Target, a BolA-like protein from the fungal group Ustilaginomycotina: MSVEESIRAKLTGEFSPAHLFIRNDSSKHAHHAAMVAQGGGNGETHFFVELVSDAFAGKTHIARHRAVNALLAPEFERGLHALSLRLKTPAEVAKEQQGCCSSQA

Starting design, an 84-residue minibinder: GEEEEEEKREKQLRLLDEFKDDAVKYVKRLRKIQGLSDETFFDDLKYITSNFLEELNDQNGAKIDMSEDELEEFVKDILKKAKQ

Predicted starting complex, target first:
Amino acid sequence: MSVEESIRAKLTGEFSPAHLFIRNDSSKHAHHAAMVAQGGGNGETHFFVELVSDAFAGKTHIARHRAVNALLAPEFERGLHALSLRLKTPAEVAKEQQGCCSSQA
Amino acid sequence: GEEEEEEKREKQLRLLDEFKDDAVKYVKRLRKIQGLSDETFFDDLKYITSNFLEELNDQNGAKIDMSEDELEEFVKDILKKAKQ
């Protein structure tokens, strides 16, 4: 099981997300010559994760980040180096999208 | 005038200070778990801080604004304090 698949499985199981997007950003950091030339760090070192879940309701953004980083601690032992996280609730996403489209007032 | 005077804005500044203290604790905990570079924490903290400021300003019509440079310096201070 790859690091990406492990992250996806854990986030899905723990947070039951309404939306989960995971992007492997390791190639952005493969500019180190050793990483590029030698298959650099297995190619699963940097991820961007966007996660939308009701489980975050009532939690500060810092608390949300804490929960995700603690859940994924074993993955950091397997070569995961960096996570960029965007953690929202469905209500927050809906408010951002629907409020933006109501300019006809 | 239903909303009021400067004392609400002082409360907003206290809330921002509490947020900063919580962010320092967050970064200290992350270093124990991840051993990561400040670059990753920097981007996440900018996002978190920006969202907090928007919510704070929305609720109170407040005057706590940060330019891009001010936001970056705020986050750098959090990272610096977390190294201690």

The site combines a helical face of the target (H61, I62, H65, R66, N69, A70, A73, F76) with a neighbouring loop and strand (H81 to R86, plus K88). H29, H32, H46, E92 and K95 lie around it. It is rich in histidine and positive charge, with greasy patches at I62 and F76. The binder meets it with helix 1 (F19 to L30), a loop (Q34 to L36) and helix 2 (T40 to E55).

Structures and outcomes here are all computed; however plausible, they are not measurements of binding. Each variant is compared with the reference, the best design so far, and takes its place only if predicted to be better.

### Variant 1: positions 23, 33, 34 and 48

Q: The variant is A23S/I33T/Q34I/I48A, touching helix 1, the loop and helix 2. What happens to predicted binding?

A: The set is predicted to be harmful, so the reference stays. Before, Q34 hydrogen-bonds to target N69 and rests on F76, while I48 covers H61, I62 and H65; A23 only grazes I62, and I33 has no steady contact. The variant has no reliably modelled placement. A plausible factor is that alanine is too small to replace I48's greasy cover, but the four replacements are not separated.

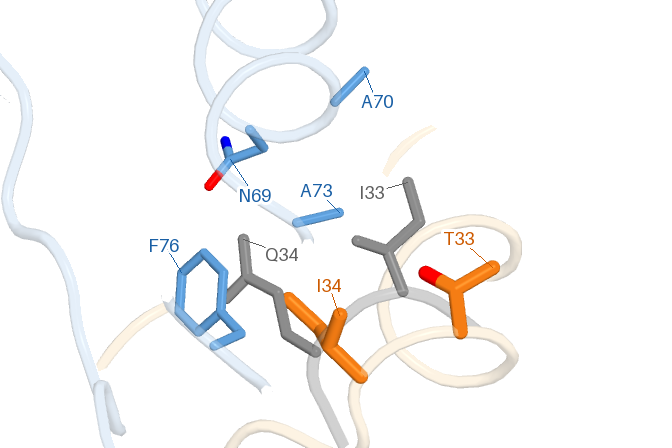
Q34I and I33T near target N69, A70, A73 and F76, with the old side chains gray, the new ones orange, the target's blue, and the variant laid onto the earlier pose. Only one of the repeated predictions is pictured each time, with dashes for its possible hydrogen bonds; only those that persist from model to model count as bonds in the text.

### Variant 2: position 51

Q: On helix 2, N51D swaps a neutral amide for an acid of similar size. Does the added charge matter?

A: Yes: this single replacement is predicted to be harmful. N51 lies against target H61 in the reference, but the model settles on no dependable position for D51. The contacts therefore don't show why the charge is unwelcome.

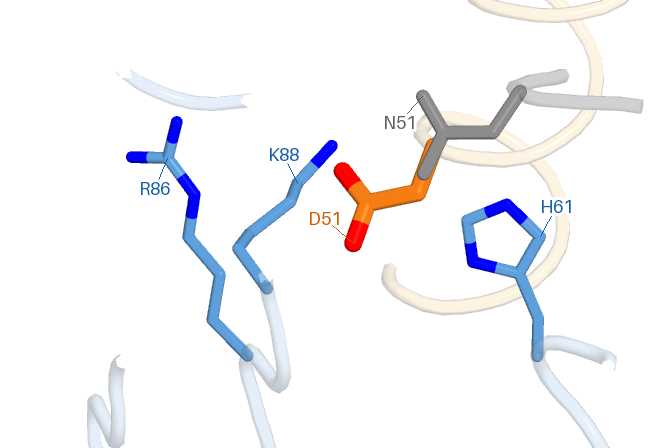
N51D, with target H61, R86 and K88 drawn.

### Variant 3: position 47

Q: Y47Q, also on helix 2, trades an aromatic ring for a smaller polar chain. Can glutamine stand in?

A: Not according to the prediction, which calls the replacement harmful. Y47 lays its ring against target R86, and the variant's interface is not modelled with confidence. The likely loss is the broad aromatic surface beside the arginine.

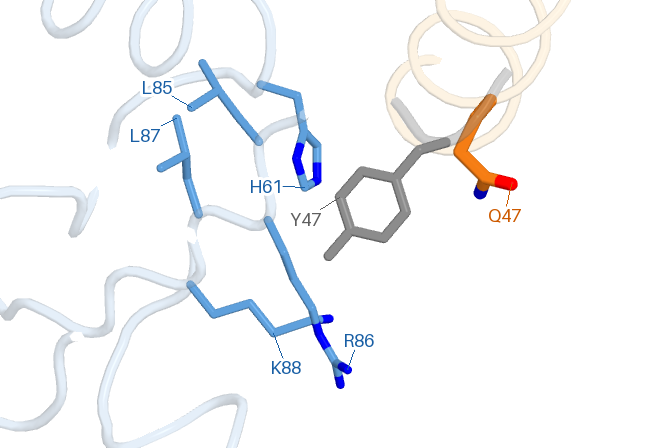
Y47Q, with target H61, L85, R86, L87 and K88 drawn.

### Variant 4: positions 26 and 29

Q: Y26E/R29M changes two helix 1 residues, one aromatic and one positively charged. How does the pair fare?

A: Together they are predicted to be harmful. Y26 covers target I62 and H65 and hydrogen-bonds to H65; R29 sits near R66, a like charge. R29M removes that repulsion, yet the variant's pose is uncertain. Losing the tyrosine's ring may outweigh the relief, though this pair alone cannot show it.

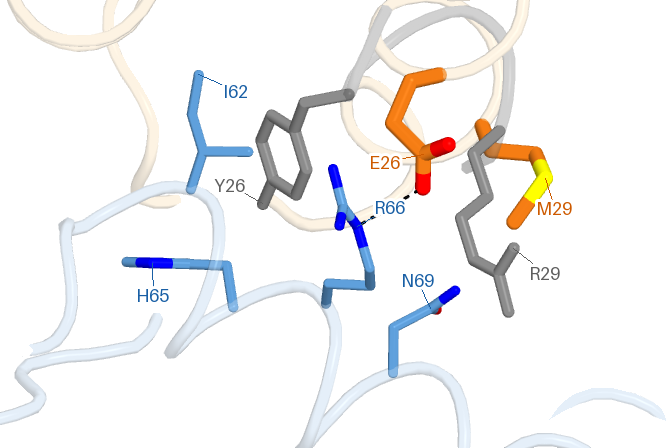
Y26E and R29M, with target I62, H65, R66 and N69 drawn.

### Variant 5: positions 30 and 48

Q: L30F/I48A enlarges a greasy side chain on helix 1 and shrinks one on helix 2. Do the two balance?

A: The combination is predicted to be harmful. L30 rests on target N69, and I48 on H61, I62 and H65; neither new side chain has a trustworthy placement. Lost greasy surface at 48 may contribute, but L30F is equally open to blame.

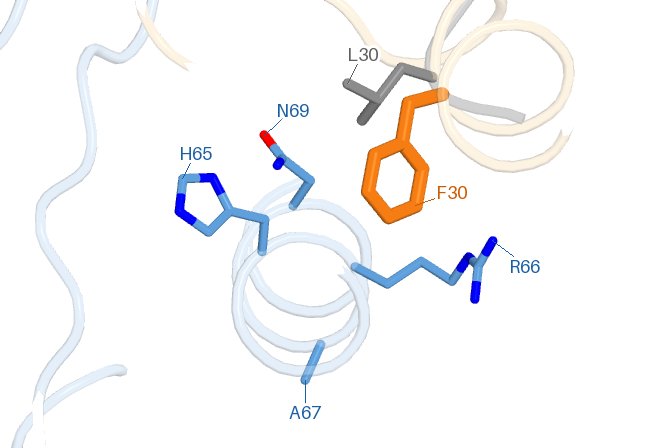
L30F laid onto the earlier pose, with target H65, R66, A67 and N69 drawn.

### Variant 6: position 26

Q: Here Y26E is made by itself. What does it do without a partner?

A: On its own it is still predicted to be harmful, and the reference is unchanged. Y26's cover over target I62 and H65, and its hydrogen bond to H65, give way to a pose too uncertain to read. Glutamate probably fails to replace the ring's greasy surface against I62.

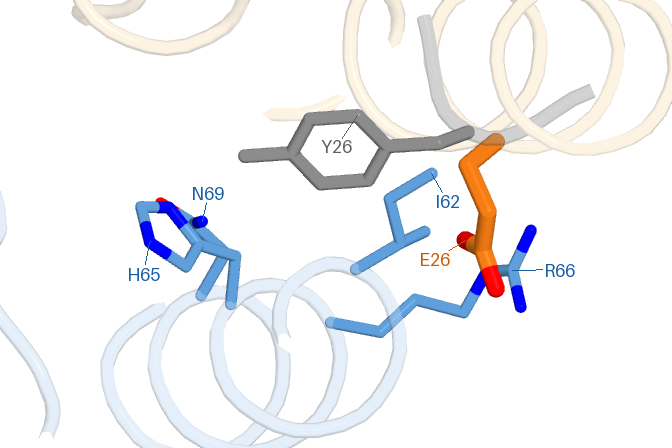
Y26E laid onto the earlier pose, with target I62, H65, R66 and N69 drawn.

### Variant 7: position 29

Q: R29W puts a large aromatic on helix 1 in place of a positive charge. Does the site accept it?

A: It does: the replacement is predicted to be helpful, and W29 is carried forward. R29 sat near target R66, like charge facing like. W29 instead lies across R66, N69 and A70, and the neighbouring I33 now touches N69. Less repulsion and more buried surface would both fit the gain.

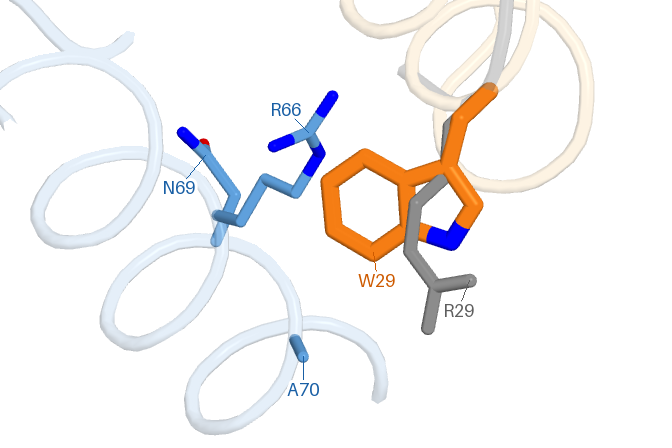
R29W, with target R66, N69 and A70 drawn.

### Variant 8: position 25

Q: K25D reverses a charge on helix 1, in the neighbourhood of target R66. Is the effect large?

A: There is hardly any: the replacement is predicted to be harmless, and K25 stays in the reference. Both side chains only skim R66. Aspartate carries the better-matched charge, but the contact is probably too slight for that to count.

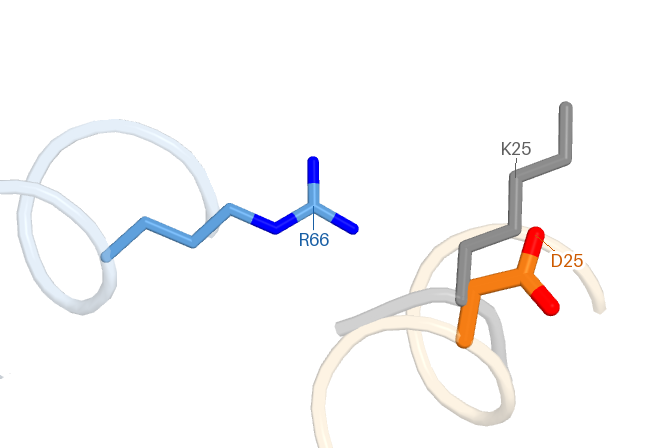
K25D, with target R66 drawn.

### Variant 9: positions 19, 29, 37 and 48

Q: F19Y/W29L/S37Q/I48H alters both helices and the loop. What becomes of the interface?

A: The set is predicted to be strongly harmful. In the reference, F19 meets target I62, W29 spans R66, N69 and A70, and I48 lies on H61 and H65; S37 has no steady contact. None of this survives in a confident model. Leucine offers less surface than tryptophan, and histidine is more polar than isoleucine, but the shares are unknown.

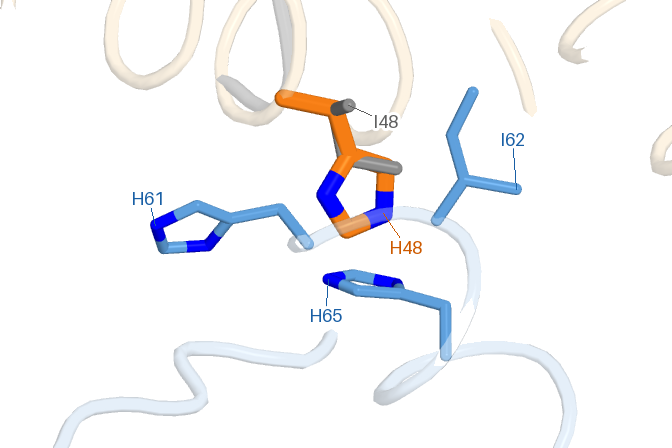
I48H laid onto the earlier pose, with target H61, I62 and H65 drawn.

### Variant 10: positions 34, 36, 44 and 51

Q: Q34S/L36Y/D44E/N51T reworks the loop and two helix 2 positions. What does the group achieve?

A: It is predicted to be strongly helpful, and all four replacements are carried forward. S34 keeps contact with target F76 but loses Q34's hydrogen bond to N69. Y36 makes one to N69 instead, bonds to the backbone of L83, and covers F76, A82 and L83; the backbones of G35 and Y36 also pair with H81. E44 keeps D44's salt bridge with R86 and its bond to L85's backbone, while T51 still touches H61. Tyrosine's mix of ring and hydroxyl may explain much of this, though no replacement is isolated.

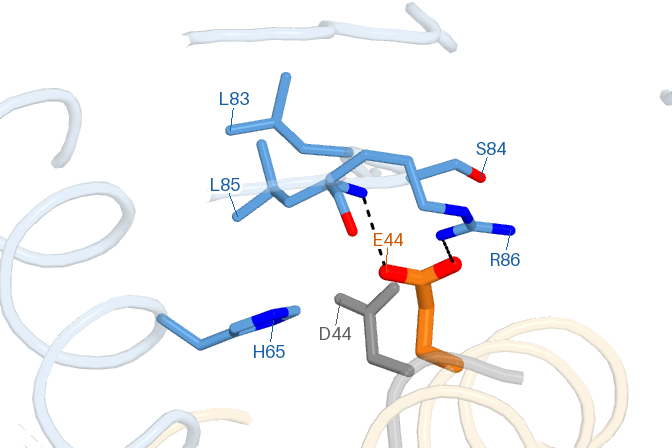
D44E, with target H65, L83, S84, L85 and R86 drawn.

### Variant 11: positions 34, 35, 39 and 47

Q: S34I/G35D/E39Q/Y47Q changes two loop residues and two on helix 2. Does the loop tolerate it?

A: The prediction is strongly harmful. I34 gains contact with target N69, and Q47 reaches L85's backbone, but Q47 gives up R86. D35 loses the backbone bond to H81, and Y36 loses its own, along with its bond to N69. Disturbing the loop is a reasonable suspect, with the four changes still entangled.

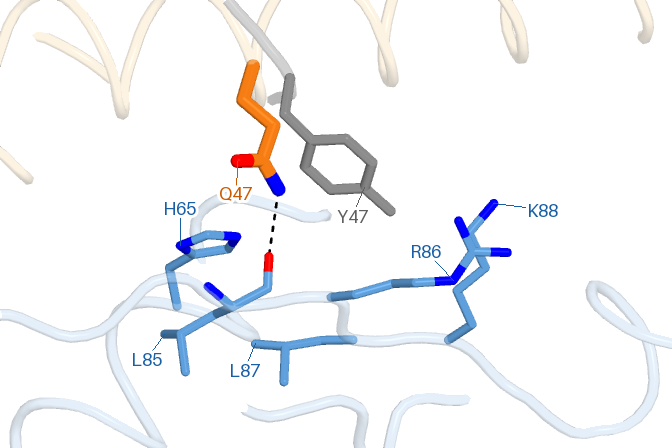
Y47Q, with target H65, L85, R86, L87 and K88 drawn.

### Variant 12: positions 26 and 29

Q: Y26T/W29R removes two aromatics from helix 1. Can smaller or charged side chains hold the same patch?

A: Apparently not, since the pair is predicted to be strongly harmful. T26 still meets target I62 and R66 and hydrogen-bonds to R66, but it loses H65 and the bond to N69. R29 merely brushes A70. The likely cost is aromatic surface, plus a positive charge returned to the vicinity of R66.

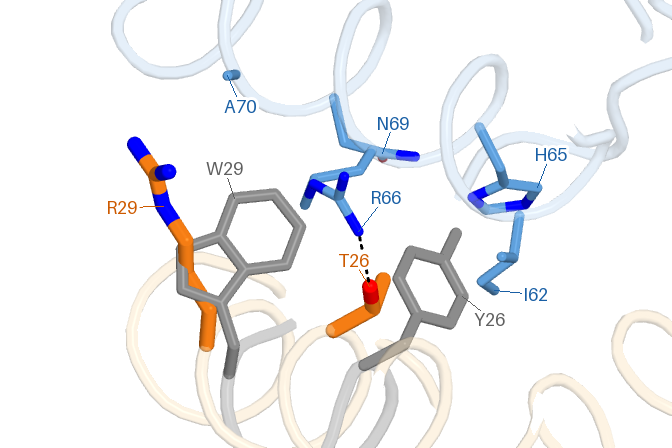
Y26T and W29R, with target I62, H65, R66, N69 and A70 drawn.

### Variant 13: positions 23, 36, 47 and 55

Q: A23F/Y36F/Y47W/E55R adds bulk at two positions, strips a hydroxyl and reverses a charge. What is the net result?

A: Strongly harmful, by prediction. F23 gains contact with target I62, W47 stays on R86, and R55 forms a salt bridge with E92, though it also nears R64. Against that, F36 keeps only a glancing touch on H81. The loss of Y36's network seems the most telling change, but it isn't isolated.

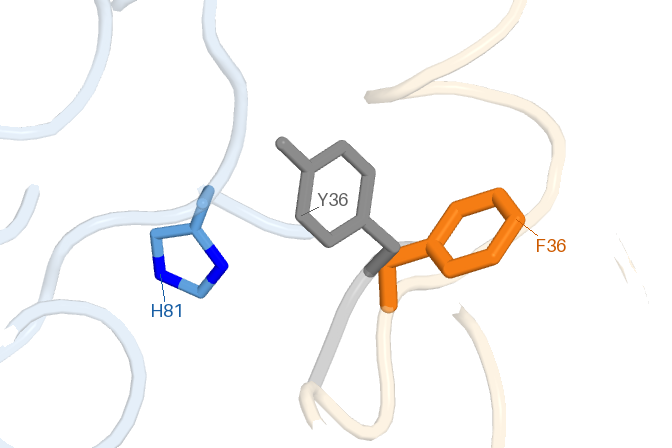
Y36F, with the old binder laid onto the new pose and target H81 drawn.

### Variant 14: positions 22, 26, 36 and 48

Q: D22W/Y26D/Y36Q/I48T exchanges an acid for an aromatic, two aromatics for polar residues, and isoleucine for threonine. How does it rank?

A: This variant is predicted to be strongly harmful. The reference has D22 paired with target R66, Y26 over I62, H65 and R66, Y36 holding the loop's contacts, and I48 on H65. The model places none of the replacements with confidence. Losing a charge pair and two rings together would fit, without assigning shares.

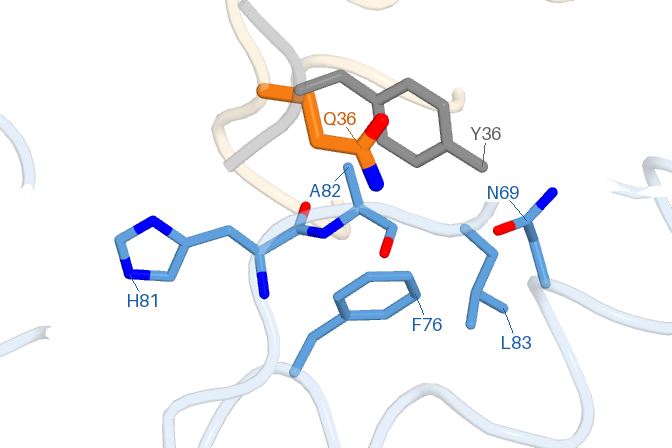
Y36Q laid onto the earlier pose, with target N69, F76, H81, A82 and L83 drawn.

### Variant 15: positions 25 and 40

Q: K25D/T40V joins a charge reversal on helix 1 to a polar-to-greasy swap at the start of helix 2. Do they add anything?

A: They do: the pair is predicted to be helpful, and both are carried forward. Position 25 has no steady contact before or after. T40 rests on target A82, whereas V40 has only light contact with H29, H46 and A82. The contacts don't explain the gain. K25D is predicted to be harmless alone in an earlier reference, which hints at T40V but doesn't settle it.

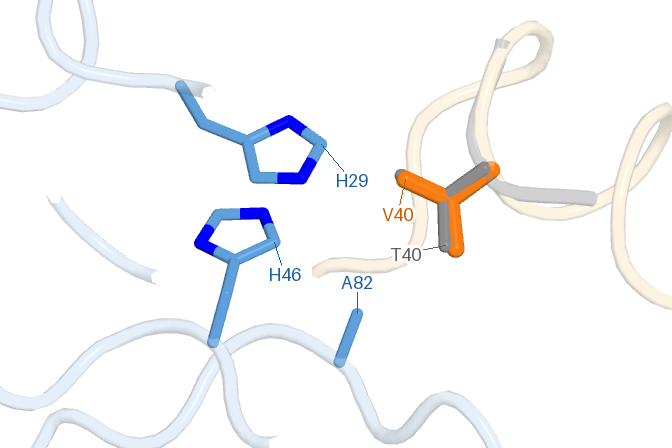
T40V, with target H29, H46 and A82 drawn.

### Variant 16: positions 23, 36, 55 and 58

Q: A23L/Y36F/E55R/D58R includes two acid-to-arginine swaps on helix 2. Does added positive charge suit this edge?

A: The group is predicted to be strongly harmful. E55 hydrogen-bonds to target H61 despite sitting near E92, and D58 only skims K95; Y36 anchors the loop. No new contact is modelled reliably. Missing the tyrosine's hydroxyl may hurt, but the arginines cannot be judged separately.

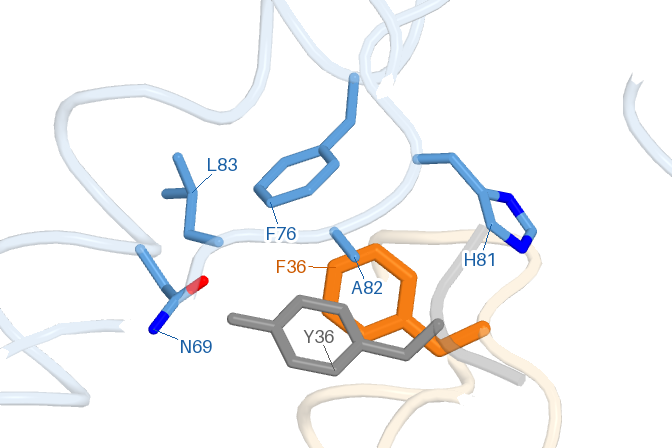
Y36F, with target N69, F76, H81, A82 and L83 drawn.

### Variant 17: positions 51 and 62

Q: T51D/A62V places an acid on helix 2 and a larger greasy residue in a loop away from the target. Is either noticed?

A: The pair is predicted to be harmful. D51 still touches target H61, I48 gains contact with H61, and E55 moves out of E92's reach. Position 62 has no steady contact in either design. On contacts alone this looks no poorer, so they don't explain the result.

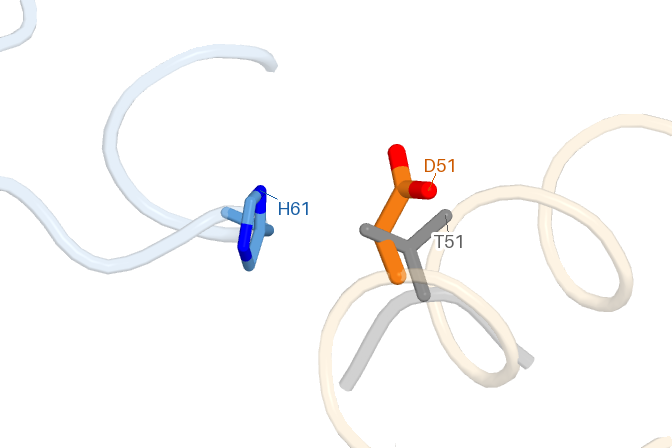
T51D, with target H61 drawn.

### Variant 18: positions 26 and 51

Q: Y26F/T51D keeps the ring at 26 but drops its hydroxyl, and again puts an acid at 51. Is the ring enough?

A: Evidently not in this pairing, which is predicted to be strongly harmful. F26 still covers target I62, H65 and R66, but the hydrogen bond to N69 is gone. D51 remains on H61, while E44 loses its salt bridge with R86. The missing hydroxyl is a likely contributor, with T51D sharing the doubt.

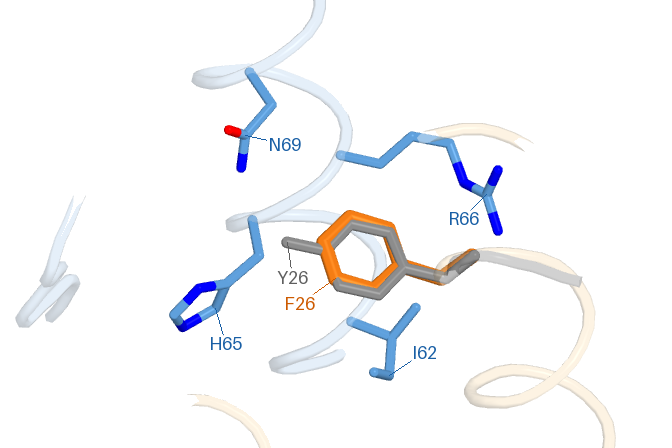
Y26F, with target I62, H65, R66 and N69 drawn.

### Variant 19: positions 22, 36, 47 and 48

Q: D22E/Y36F/Y47W/I48M makes four conservative-looking swaps. Does similarity protect the design?

A: No; the set is predicted to be strongly harmful, and the reference stands. Greasy contact actually grows: M48 reaches target H61, I62 and H65, W47 adds H61, and F36 still covers F76, A82 and L83. What disappears is polar: D22's salt bridge with R66, Y36's hydrogen bonds and G35's backbone bond to H81. Those losses probably matter more than the added surface.

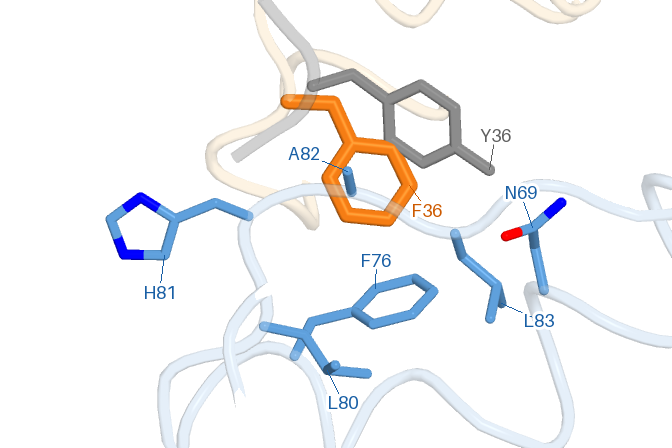
Y36F, with target N69, F76, L80, H81, A82 and L83 drawn.

### What this target wants from a binder

The best design is the reference left by K25D/T40V. It carries K25D, R29W, Q34S, L36Y, T40V, D44E and N51T, and is predicted to bind far better than the start.

Final design: GEEEEEEKREKQLRLLDEFKDDAVDYVKWLRKISGYSDEVFFDELKYITSTFLEELNDQNGAKIDMSEDELEEFVKDILKKAKQ

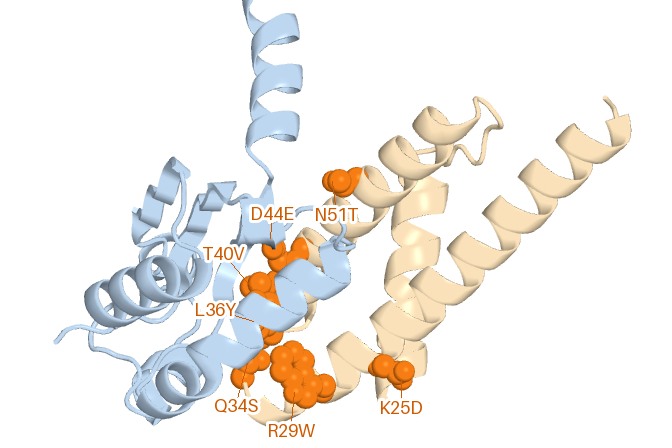
The whole final complex, with the target pale blue, the binder pale orange, and the side chains that differ from the start as orange spheres.

The predictions favor aromatics on helix 1 facing the target's helix. Position 29 wants a broad ring over R66, N69 and A70; R29W helps alone, while leucine or arginine there appears only in losing groups. Position 26 favors tyrosine: glutamate is harmful alone, and aspartate, threonine and phenylalanine all sit in losing combinations. D22 offers R66 an opposite charge, though its replacements are never tested singly.

In the loop, tyrosine at 36 joins greasy cover over F76, A82 and L83 to hydrogen bonds. Every group that removes it is strongly harmful, including three with phenylalanine, so keeping both ring and hydroxyl looks prudent. G35's backbone bond to H81 also seems worth preserving.

On helix 2, an acid at 44 suits R86, and tyrosine at 47 suits the same arginine better than glutamine does. A greasy residue at 48 looks sensible, but even methionine falls within a losing group, so the case for isoleucine is suggestive only. At 51, avoid aspartate: it is harmful alone in place of asparagine and recurs in two losing pairs, for reasons the contacts don't reveal. Glutamate at 55 can bond to H61, and arginine there has appeared only in losing groups.

Broadly, the predictions favor rings that also carry a polar group, acids facing the target's arginines, and an undisturbed loop. They caution against placing positive charge near R66 or trading polar contacts for greasy bulk alone.